Mutating a minibinder against a Stenotrophomonas DUF7738 protein

The target is a DUF7738 domain-containing protein from Stenotrophomonas, possibly just one domain of it.

Target sequence: MIKKLFIASFLALGFGACSDGQTADPARGEAKVATDLTFNEDYVEYRGHRLTFKQDLSAWENVLGPTHRNALSDVPDIVVWDDLGIRIYTNYPKDLTVRTVAVTLKGLPEDALAYIAPGEGIRPRSNYAGAISVSAVRVDRNTRVGDIARLSNDRLRIDCSHGINLCTASRKDDQFMDVSTYFGVDDRRYDSIPYEIEFGPGGSGSR

Starting binder: SQLEAIDEVVDMIEENKDNFTEESVEKAIDYIETHNFSPMVAGALLLYLAKYLTKKLAKLLPSSDEFRIFFPKK

A model of the two together, with the target as the first chain:
């Protein structure tokens, strides 16, 4: 016996959430906002709000939300939004400007951090659920790092370390790399789906 | 490039993998910590170093709060 209650439940949820029938437009907006988080050359955009690495923790709280925790200590050197799967690193103790943002797409690598529980230390309680735009390339939990160069029409170059499980993205046309993008990967490197993306000013990586 | 600086450290670690002493481990750690790598990069390099250390030498690895998550718990 097929229960008509499934149909009624779906309709009730749709109407109840919207207050009247003409507010079903959120479903269309959801498809458009599947990439709520964007990493651009020198800034982050979250739900249409720009964040920069000249701004401090307060500015990031105003956009990401006020509910977060300090990861490792009583000070806001590393701050985690557990439900978003996002963390930031500040320049504490010099100041509270944000120097790095990291988003966790799937759990930390099993060989290094598998025994750290979700919601402990720098590990967020939840993985980031959506897709991320990295220099206009959609990256999600099904995107292999090596595919990013192709998906960008070779505007981005991906290079992986020969020794550690880390890859970088750079723009072929960018003469200055004020902001670095790192992908945390496993031993498959280019064939790996990144477990994490780190974005922020890091210079040439030599200091 | 950013990756070239990282891989230079990887090469240094690999060149010494069978020859680490207490002194050379301390030098490697100091280099990684003072080279202004991002926290994720420095942590990954220290984890890589740890793979080539005996249990006695691994006790020299830093236990600072910002790197602790990247090390095996004792």
């Amino acid at each position: 016996m097929i229960k008509k209650l499934f149909i009624a439940s779906f309709l009730a949820l749709g109407f109840g959430a919207c207050s009247d029938g003409q507010t079903a437009d959120p479903a269309r907006g959801e498809a458009k906002v599947a990439t709520d988080l964007t990493f651009n050359e020198d800034y982050v955009e979250y739900r249409g709000h720009r964040l920069t690495f000249k701004q401090d923790l307060s500015a990031w709280e105003n956009v990401l939300g006020p509910t977060h925790r300090n990861a490792l200590s009583d000070v806001p050197d590393i701050v985690v939004w557990d439900d978003l799967g996002i963390r930031i690193y500040t320049n504490y103790p010099k100041d509270l400007t944000v120097r790095t943002v990291a988003v966790t797409l799937k759990g930390l690598p099993e060989d290094a951090l598998a025994y750290i529980a979700p919601g402990e230390g720098i590990r967020p309680r939840s993985n980031y659920a959506g897709a991320i735009s990295v220099s206009a390339v959609r990256v999600d939990r099904n995107t292999r790092v090596g595919d990013i160069a192709r998906l960008s029409n070779d505007r981005l170059r991906i290079d992986c370390s020969h020794g550690i499980n880390l890859c970088t993205a750079s723009r072929k046309d960018d003469q200055f790399m004020d902001v670095s993008t790192y992908f945390g990967v496993d031993d498959r490197r280019y064939d790996s789906i990144p477990y994490e993306i780190e974005f922020g000013p890091g210079g040439s990586g030599s200091r | 490039s950013q990756l070239e600086a990282i891989d230079e450290v990887v090469d240094m670690i690999e060149e010494n993998k069978d020859n680490f002493t207490e002194e050379s481990v301390e030098k490697a750690i100091d280099y990684i910590e003072t080279h202004n790598f991002s926290p994720m990069v420095a942590g990954a390099l220290l984890l890589y170093l740890a793979k080539y250390l005996t249990k006695k030498l691994a006790k020299l690895l830093p236990s600072s709060d910002e790197f602790r998550i990247f090390f095996p718990k004792k």

All structures and binding effects described here are computed predictions, and none has been measured.

Q: What happens on changing the binder's lysine 51 to valine and phenylalanine 70 to tyrosine? Neither holds a steady contact with the target.

A: The mutant ranks lower. The binder shifts, with Val51 against the target's Phe15 and Tyr70 against Ile7 and Phe10, hydrogen bonding to the backbone of Ile7 and Ala8. These greasy contacts apparently fail to compensate for the move, which separates binder Ile69 from target Ile122.

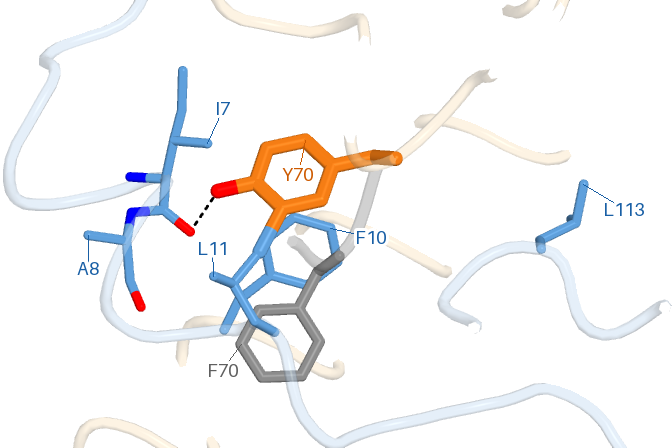
Phenylalanine 70 to tyrosine near target Ile7, Ala8 and Phe10, with the old side chain gray, the new one orange and target residues blue. These views use one predicted model apiece and draw its polar contacts as dashes; only those that persist from model to model count as bonds in the text.

Q: What about leucine 3 to tyrosine with glutamate 66 to serine? Leu3, in the binder's first helix, lies against the target's Asp159, Cys160 and Ser161. Glu66 grazes Leu72 and Ile78.

A: Predicted affinity is lower. Tyr3 keeps leucine's partners and adds Thr168 and a hydrogen bond to the Cys160 backbone, while Ser66 makes no lasting contact. The binder moves, and its Asp7 and Val10 lose part of their hold on the target's Ser161–Gly163 loop. The ring may be too bulky here.

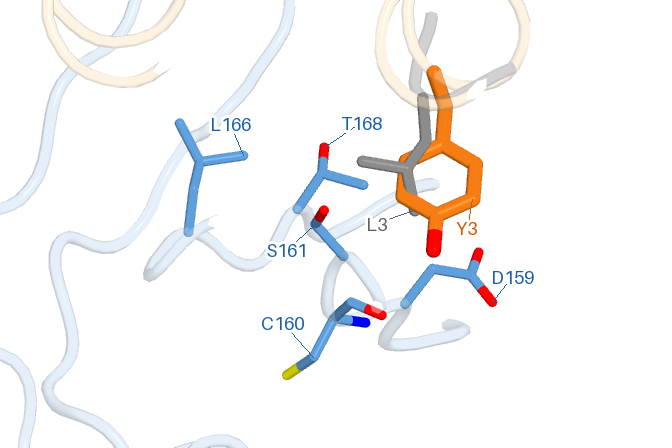
Leucine 3 to tyrosine beside target Asp159, Cys160, Ser161 and Thr168.

Q: How does asparagine 36 to valine fare alongside alanine 44 to glutamate? Asn36, in a loop, rests on the target's Arg207. Ala44, in the third helix, just reaches Ile164.

A: It ranks about the same, so the starting binder remains the best design so far. In a different pose, Val36 loses the arginine, while Glu44 meets the target's Asn165 and hydrogen bonds to Tyr195. Gain and loss may cancel.

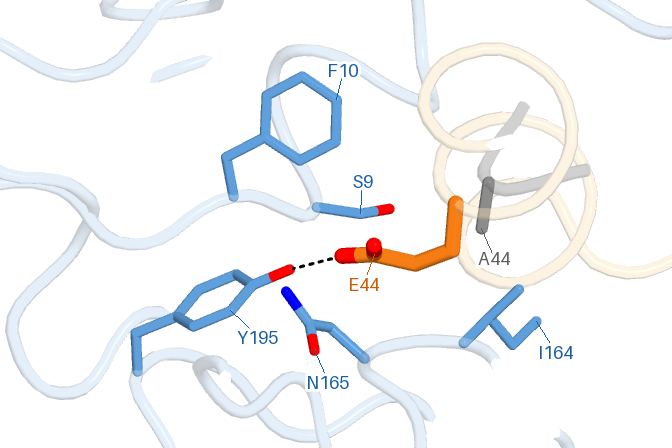
Alanine 44 to glutamate near target Ile164, Asn165 and Tyr195.

Q: What follows from isoleucine 6 to leucine, aspartate 7 to serine, asparagine 36 to histidine and methionine 40 to phenylalanine? On the target, Ile6 touches Ile164, Asp7 hydrogen bonds to Ser161 and the His162 backbone, Asn36 meets Arg207, and Met40 lies across Glu196 and Glu198.

A: This mutant ranks far worse, and no reliable complex is predicted. A rigid ring may fit poorly where flexible methionine lay, but any of the four mutations could contribute.

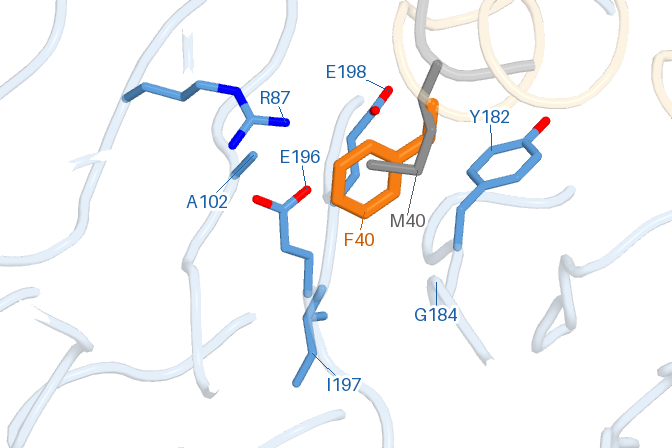
Methionine 40 to phenylalanine near target Tyr182, Glu196 and Glu198.

Q: And glutamine 2 to tryptophan with glutamate 66 to tyrosine? Gln2 hydrogen bonds to the target's Ser180 and Tyr182, whereas Glu66 only brushes Leu72 and Ile78.

A: Predicted binding is essentially unchanged. Trp2 gives up both bonds and settles on the target's Gly202, and Tyr66 finds no steady partner. As the binder shifts, its Leu47 picks up target Leu113, so new packing may offset the lost bonds.

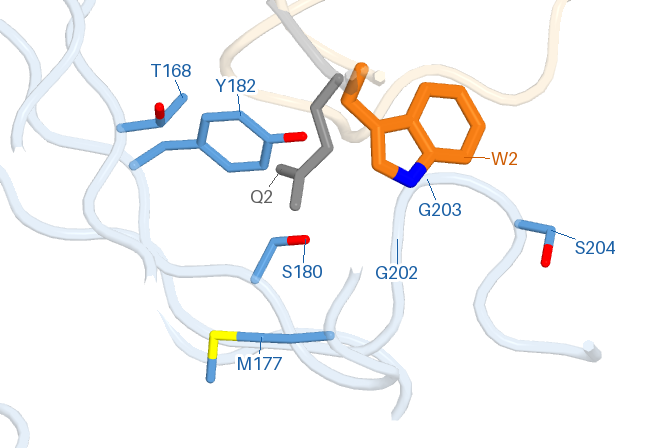
Glutamine 2 to tryptophan near target Ser180, Tyr182 and Gly202.

Q: What do isoleucine 69 to lysine and phenylalanine 70 to leucine do? Both sit in the binder's fifth helix, where Ile69 touches the target's Leu72 and Ile122 and Phe70 has no regular partner.

A: The mutant ranks level with the best design so far. The pose moves, Lys69 lets go, and Leu70 finds the target's Leu11. This suggests that the hydrophobic contact at 69 is replaceable.

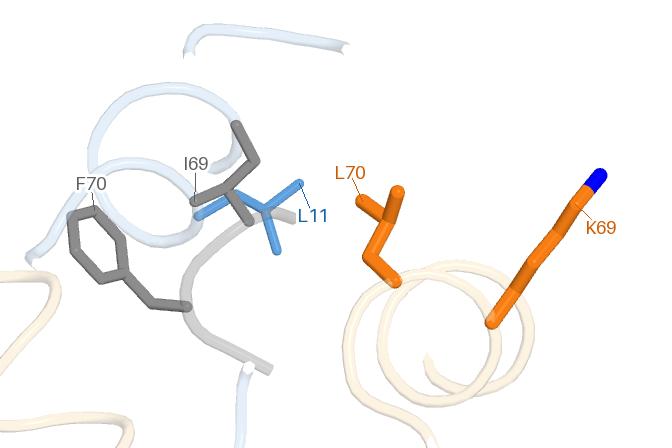
Isoleucine 69 to lysine and phenylalanine 70 to leucine, shown with target Leu11.

Q: What comes of aspartate 7 to proline, glutamate 14 to alanine, isoleucine 69 to proline and phenylalanine 70 to isoleucine? Asp7 bonds to the target's Ser161 and His162, Glu14 skims His162 and Gly163, Ile69 meets Leu72 and Ile122, and Phe70 is free.

A: The ranking hardly moves, although proline tends to disrupt helices. Of the new residues, only Ile70 even grazes the target, at Arg99. The binder shifts and its Leu3 loses its site, but its Lys51 gains a salt bridge to target Asp187, which may help compensate.

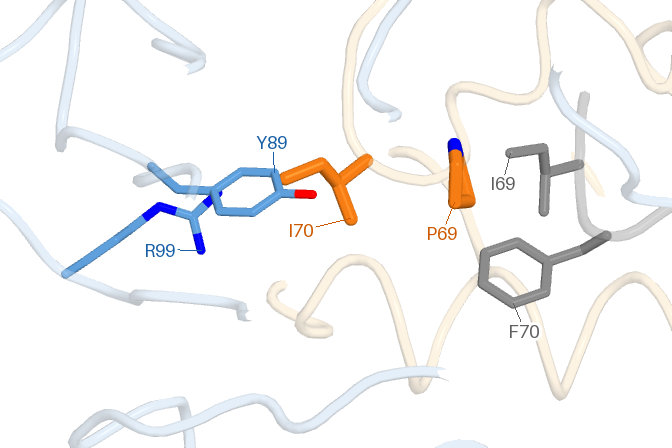
Isoleucine 69 to proline and phenylalanine 70 to isoleucine, with target Tyr89 and Arg99.

Q: What if we change glutamine 2 to tyrosine, histidine 35 to glutamine, methionine 40 to arginine and leucine 45 to tyrosine? Gln2 bonds to the target's Ser180 and Tyr182, His35 has no stable contact, Met40 covers Glu196 and Glu198, and Leu45 leans on Ile164.

A: The combination is predicted to diminish binding greatly, leaving no trustworthy pose. Arginine might seem a match for two glutamates, but charge pairing does not rescue this set. Crowding at 40 or 45 is one possible cause.

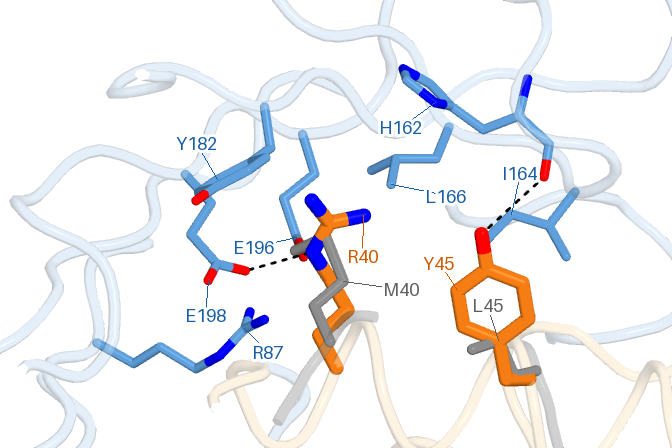
Methionine 40 to arginine and leucine 45 to tyrosine near target Ile164, Glu196 and Glu198.

Q: How about glutamine 2 to glutamate, tyrosine 48 to leucine, phenylalanine 70 to tyrosine and lysine 74 to glutamine? Gln2 bonds to the target's Ser180 and Tyr182, and Tyr48 covers Gly163 and Ile164. Phe70 and Lys74 lack steady partners.

A: This mutant ranks higher and becomes the best design so far, carrying all four mutations forward. Glu2 keeps both hydrogen bonds and adds contact with the target's Ser206, Leu48 stays on Ile164, and Tyr70 and Gln74 remain free. A carboxylate is a good acceptor for two hydroxyls, and leucine suits an aliphatic partner, though neither mutation is tested alone.

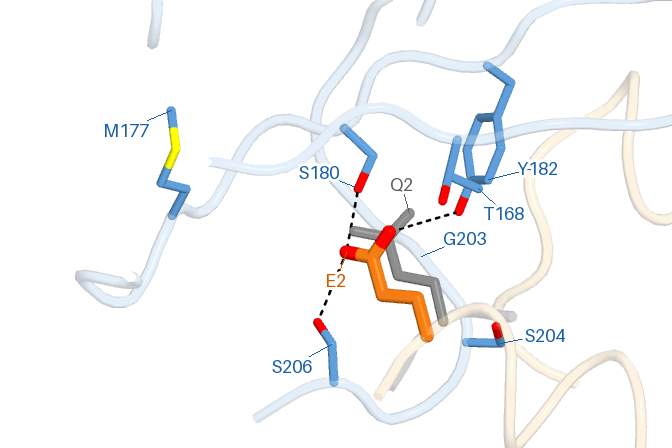
Glutamine 2 to glutamate with target Ser180, Tyr182 and Ser206.

Q: What is the effect of glutamate 2 to phenylalanine and valine 41 to glutamate? Glu2 holds the target's Ser180 and Tyr182, and Val41 nestles against Leu166 and Tyr182.

A: Predicted affinity is much lower. Phe2 rests on the target's Ser204, while Glu41 leaves Leu166 and hydrogen bonds to Tyr182 and Ser204. The binder shifts, pulling its Leu3 off its site. Putting a charge on a hydrophobic patch while removing the bonds at position 2 probably costs more than the new bonds return.

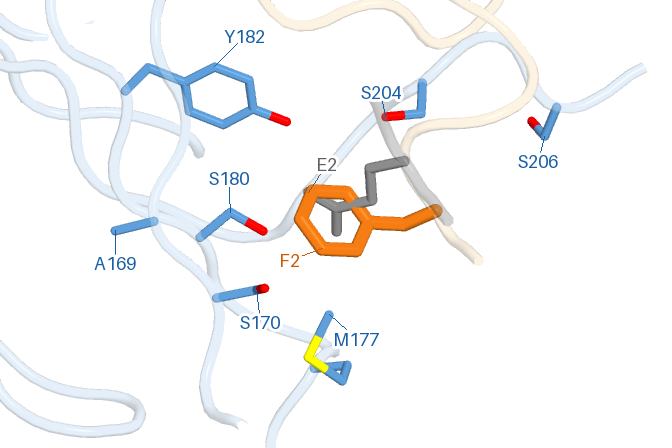
Glutamate 2 to phenylalanine near target Ser180, Tyr182 and Ser204.

Q: Where do isoleucine 6 to leucine, glutamate 14 to lysine, leucine 45 to arginine and arginine 68 to asparagine lead? Leu45 sits on the target's Ile164. The others touch lightly: Ile6 at Ile164, Leu166 and Tyr182, Glu14 at Gly163, and Arg68 at Leu72 and Ile122.

A: The mutant ranks far lower, with no dependable placement on the target. Losing leucine's hydrophobic fit against Ile164 is a plausible cause, though Leu6 also appeared in an earlier mutant that ranked far worse.

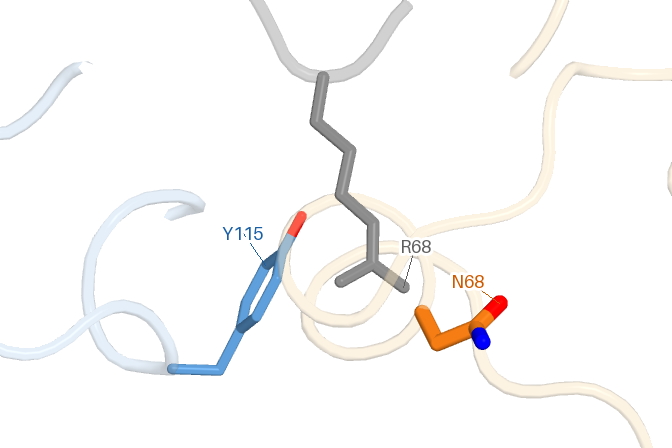
Arginine 68 to asparagine, overlaid on the earlier pose with target Tyr115.

Q: What results from alanine 5 to glutamate, tyrosine 70 to lysine, phenylalanine 71 to valine and proline 72 to tryptophan? Only Pro72, in the binder's tail, has a steady partner, the target's Tyr115.

A: Predicted affinity stays about level. Glu5 forms a salt bridge with the target's Arg207, Lys70 is free, Val71 brushes Arg99, and Trp72 spreads over Tyr89, Arg99, Thr100 and Gly202. The pose shifts and binder Pro39 loses Thr100 and Glu198, so the mutant may simply trade one set of contacts for another.

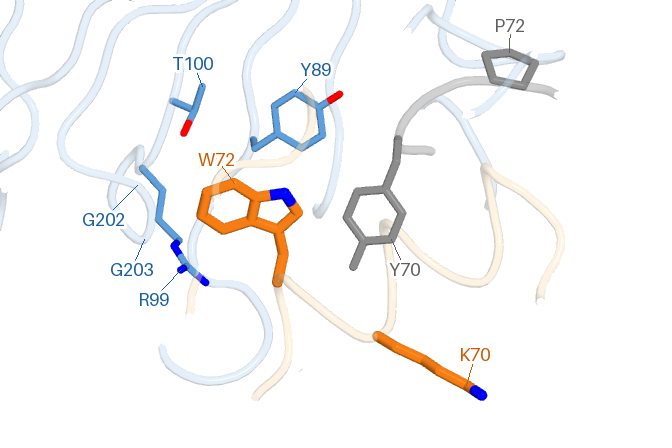
Proline 72 to tryptophan and tyrosine 70 to lysine, with target Tyr89, Arg99 and Thr100.

Q: What about glutamate 2 to tyrosine, alanine 5 to valine, phenylalanine 37 to arginine and leucine 45 to asparagine? Glu2 bonds to the target's Ser180 and Tyr182, Ala5 is free, Phe37 lies on Ser204, and Leu45 on Ile164.

A: These mutations are predicted to diminish binding sharply, and no convincing complex emerges. Three different replacements for Leu45 have now accompanied this result, hinting that leucine matters there, although other mutations always came along.

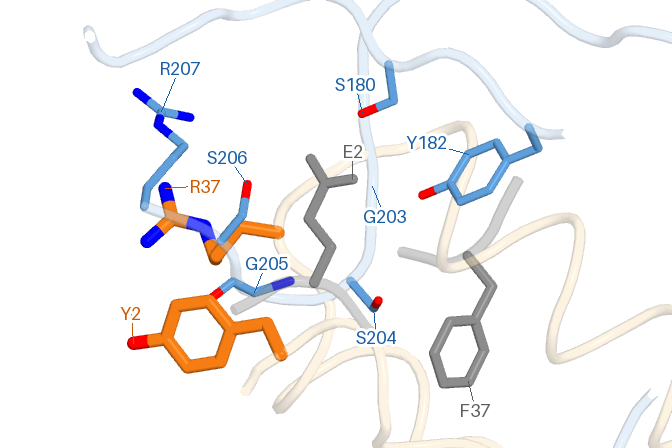
Glutamate 2 to tyrosine and phenylalanine 37 to arginine, overlaid on the earlier pose near target Ser180, Tyr182 and Ser204.

Q: How do leucine 3 to glutamine, valine 10 to glutamate, asparagine 36 to leucine and phenylalanine 37 to tyrosine fare? Leu3 covers the target's Asp159–Ser161, Val10 touches Gly163 and Ile164, Asn36 skims Gly202–Ser204, and Phe37 meets Ser204.

A: The mutant ranks worse despite new hydrogen bonds to the target: Gln3 to Asp159, His162 and Thr168, Glu10 to the Gly163 backbone, and Leu36 and Tyr37 to Arg99 through backbone atoms. The binder shifts, breaking its Glu2 bond to Ser180 and its Asp7 bond to Ser161. Polar groups, which are costly to strip of water, may be poor substitutes for packing at 3 and 10.

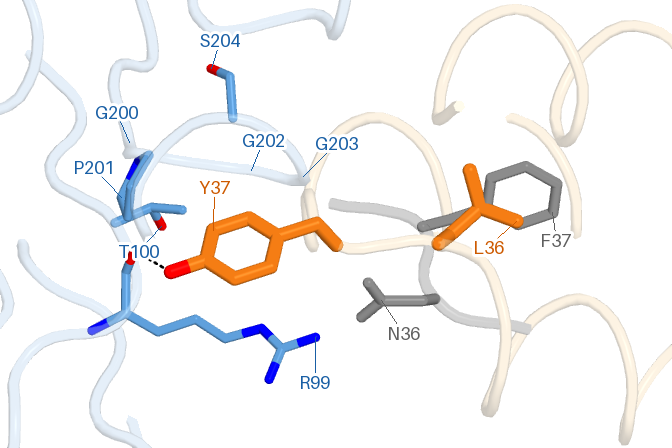
Phenylalanine 37 to tyrosine and asparagine 36 to leucine near target Arg99, Thr100 and Gly202.

Q: What happens with leucine 3 to isoleucine and alanine 44 to lysine? Leu3 lies on the target's Asp159, Cys160 and Ser161, and Ala44 now rests on Ile164.

A: The pair is predicted to boost binding, and both mutations are kept. Ile3 retains leucine's partners and adds Thr168. Lys44 runs along the target's Ile164, Asn165 and Leu166, hydrogen bonding to the Asn165 backbone and Tyr195. Both seem to extend the existing interface, with lysine offering a greasy stem and a polar tip, but their shares cannot be separated.

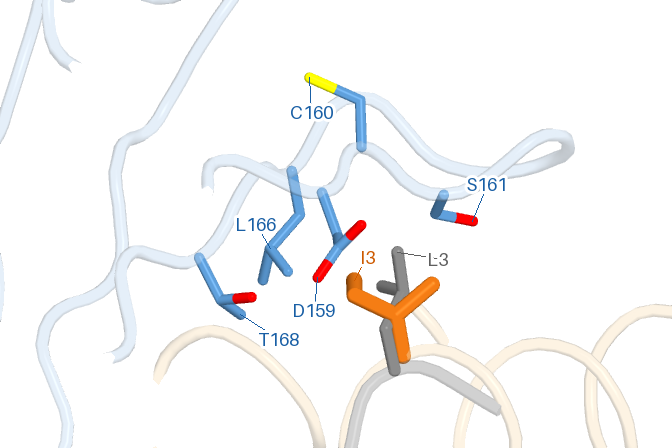
Leucine 3 to isoleucine against target Asp159, Cys160, Ser161 and Thr168.

That mutant is the best overall and ranks higher than the start. Its confidently predicted complex carries Glu2, Ile3, Lys44, Leu48, Tyr70 and Gln74.

Final binder: SEIEAIDEVVDMIEENKDNFTEESVEKAIDYIETHNFSPMVAGKLLLLLAKYLTKKLAKLLPSSDEFRIYFPKQ

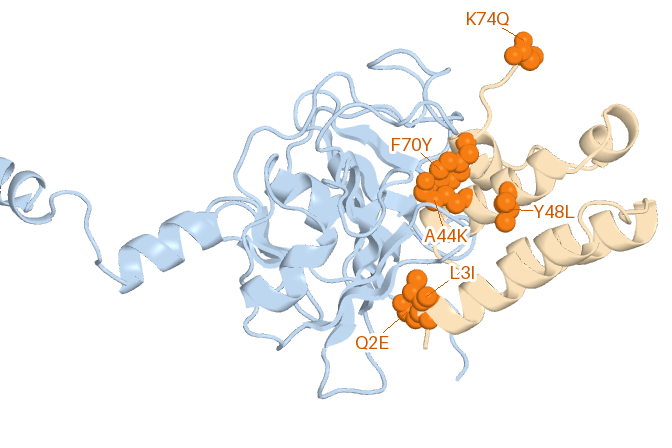
The final complex, with the target pale blue, the binder pale orange and side chains that differ from the start as orange spheres.

The predictions favor a binder whose first and third helices grip the target's Asp159–Leu166 stretch and the strand holding Tyr182. They favor aliphatic side chains at binder positions 6, 10, 45 and 48 around target Ile164, a compact hydrophobe at 3 against Cys160, valine at 41 on Leu166 and Tyr182, and flexible methionine at 40 across Tyr182, Glu196 and Glu198.

The favored polar contacts are binder Glu2 to target Ser180 and Tyr182, Lys44 to Asn165 and Tyr195, Ser38 to Glu198, and Asp7 and Asp11 to His162, although one mutant held its rank without Asp7. Binder positions 69 to 72 appear tolerant.

Since every mutant combined mutations, the cautions are inferences: avoid tyrosine or glutamine at 3, charge at 10 or 41, and replacing Met40 or Leu45. Aromatic rings at 2 brought no predicted gain, and neither did new contacts that came with a shifted pose.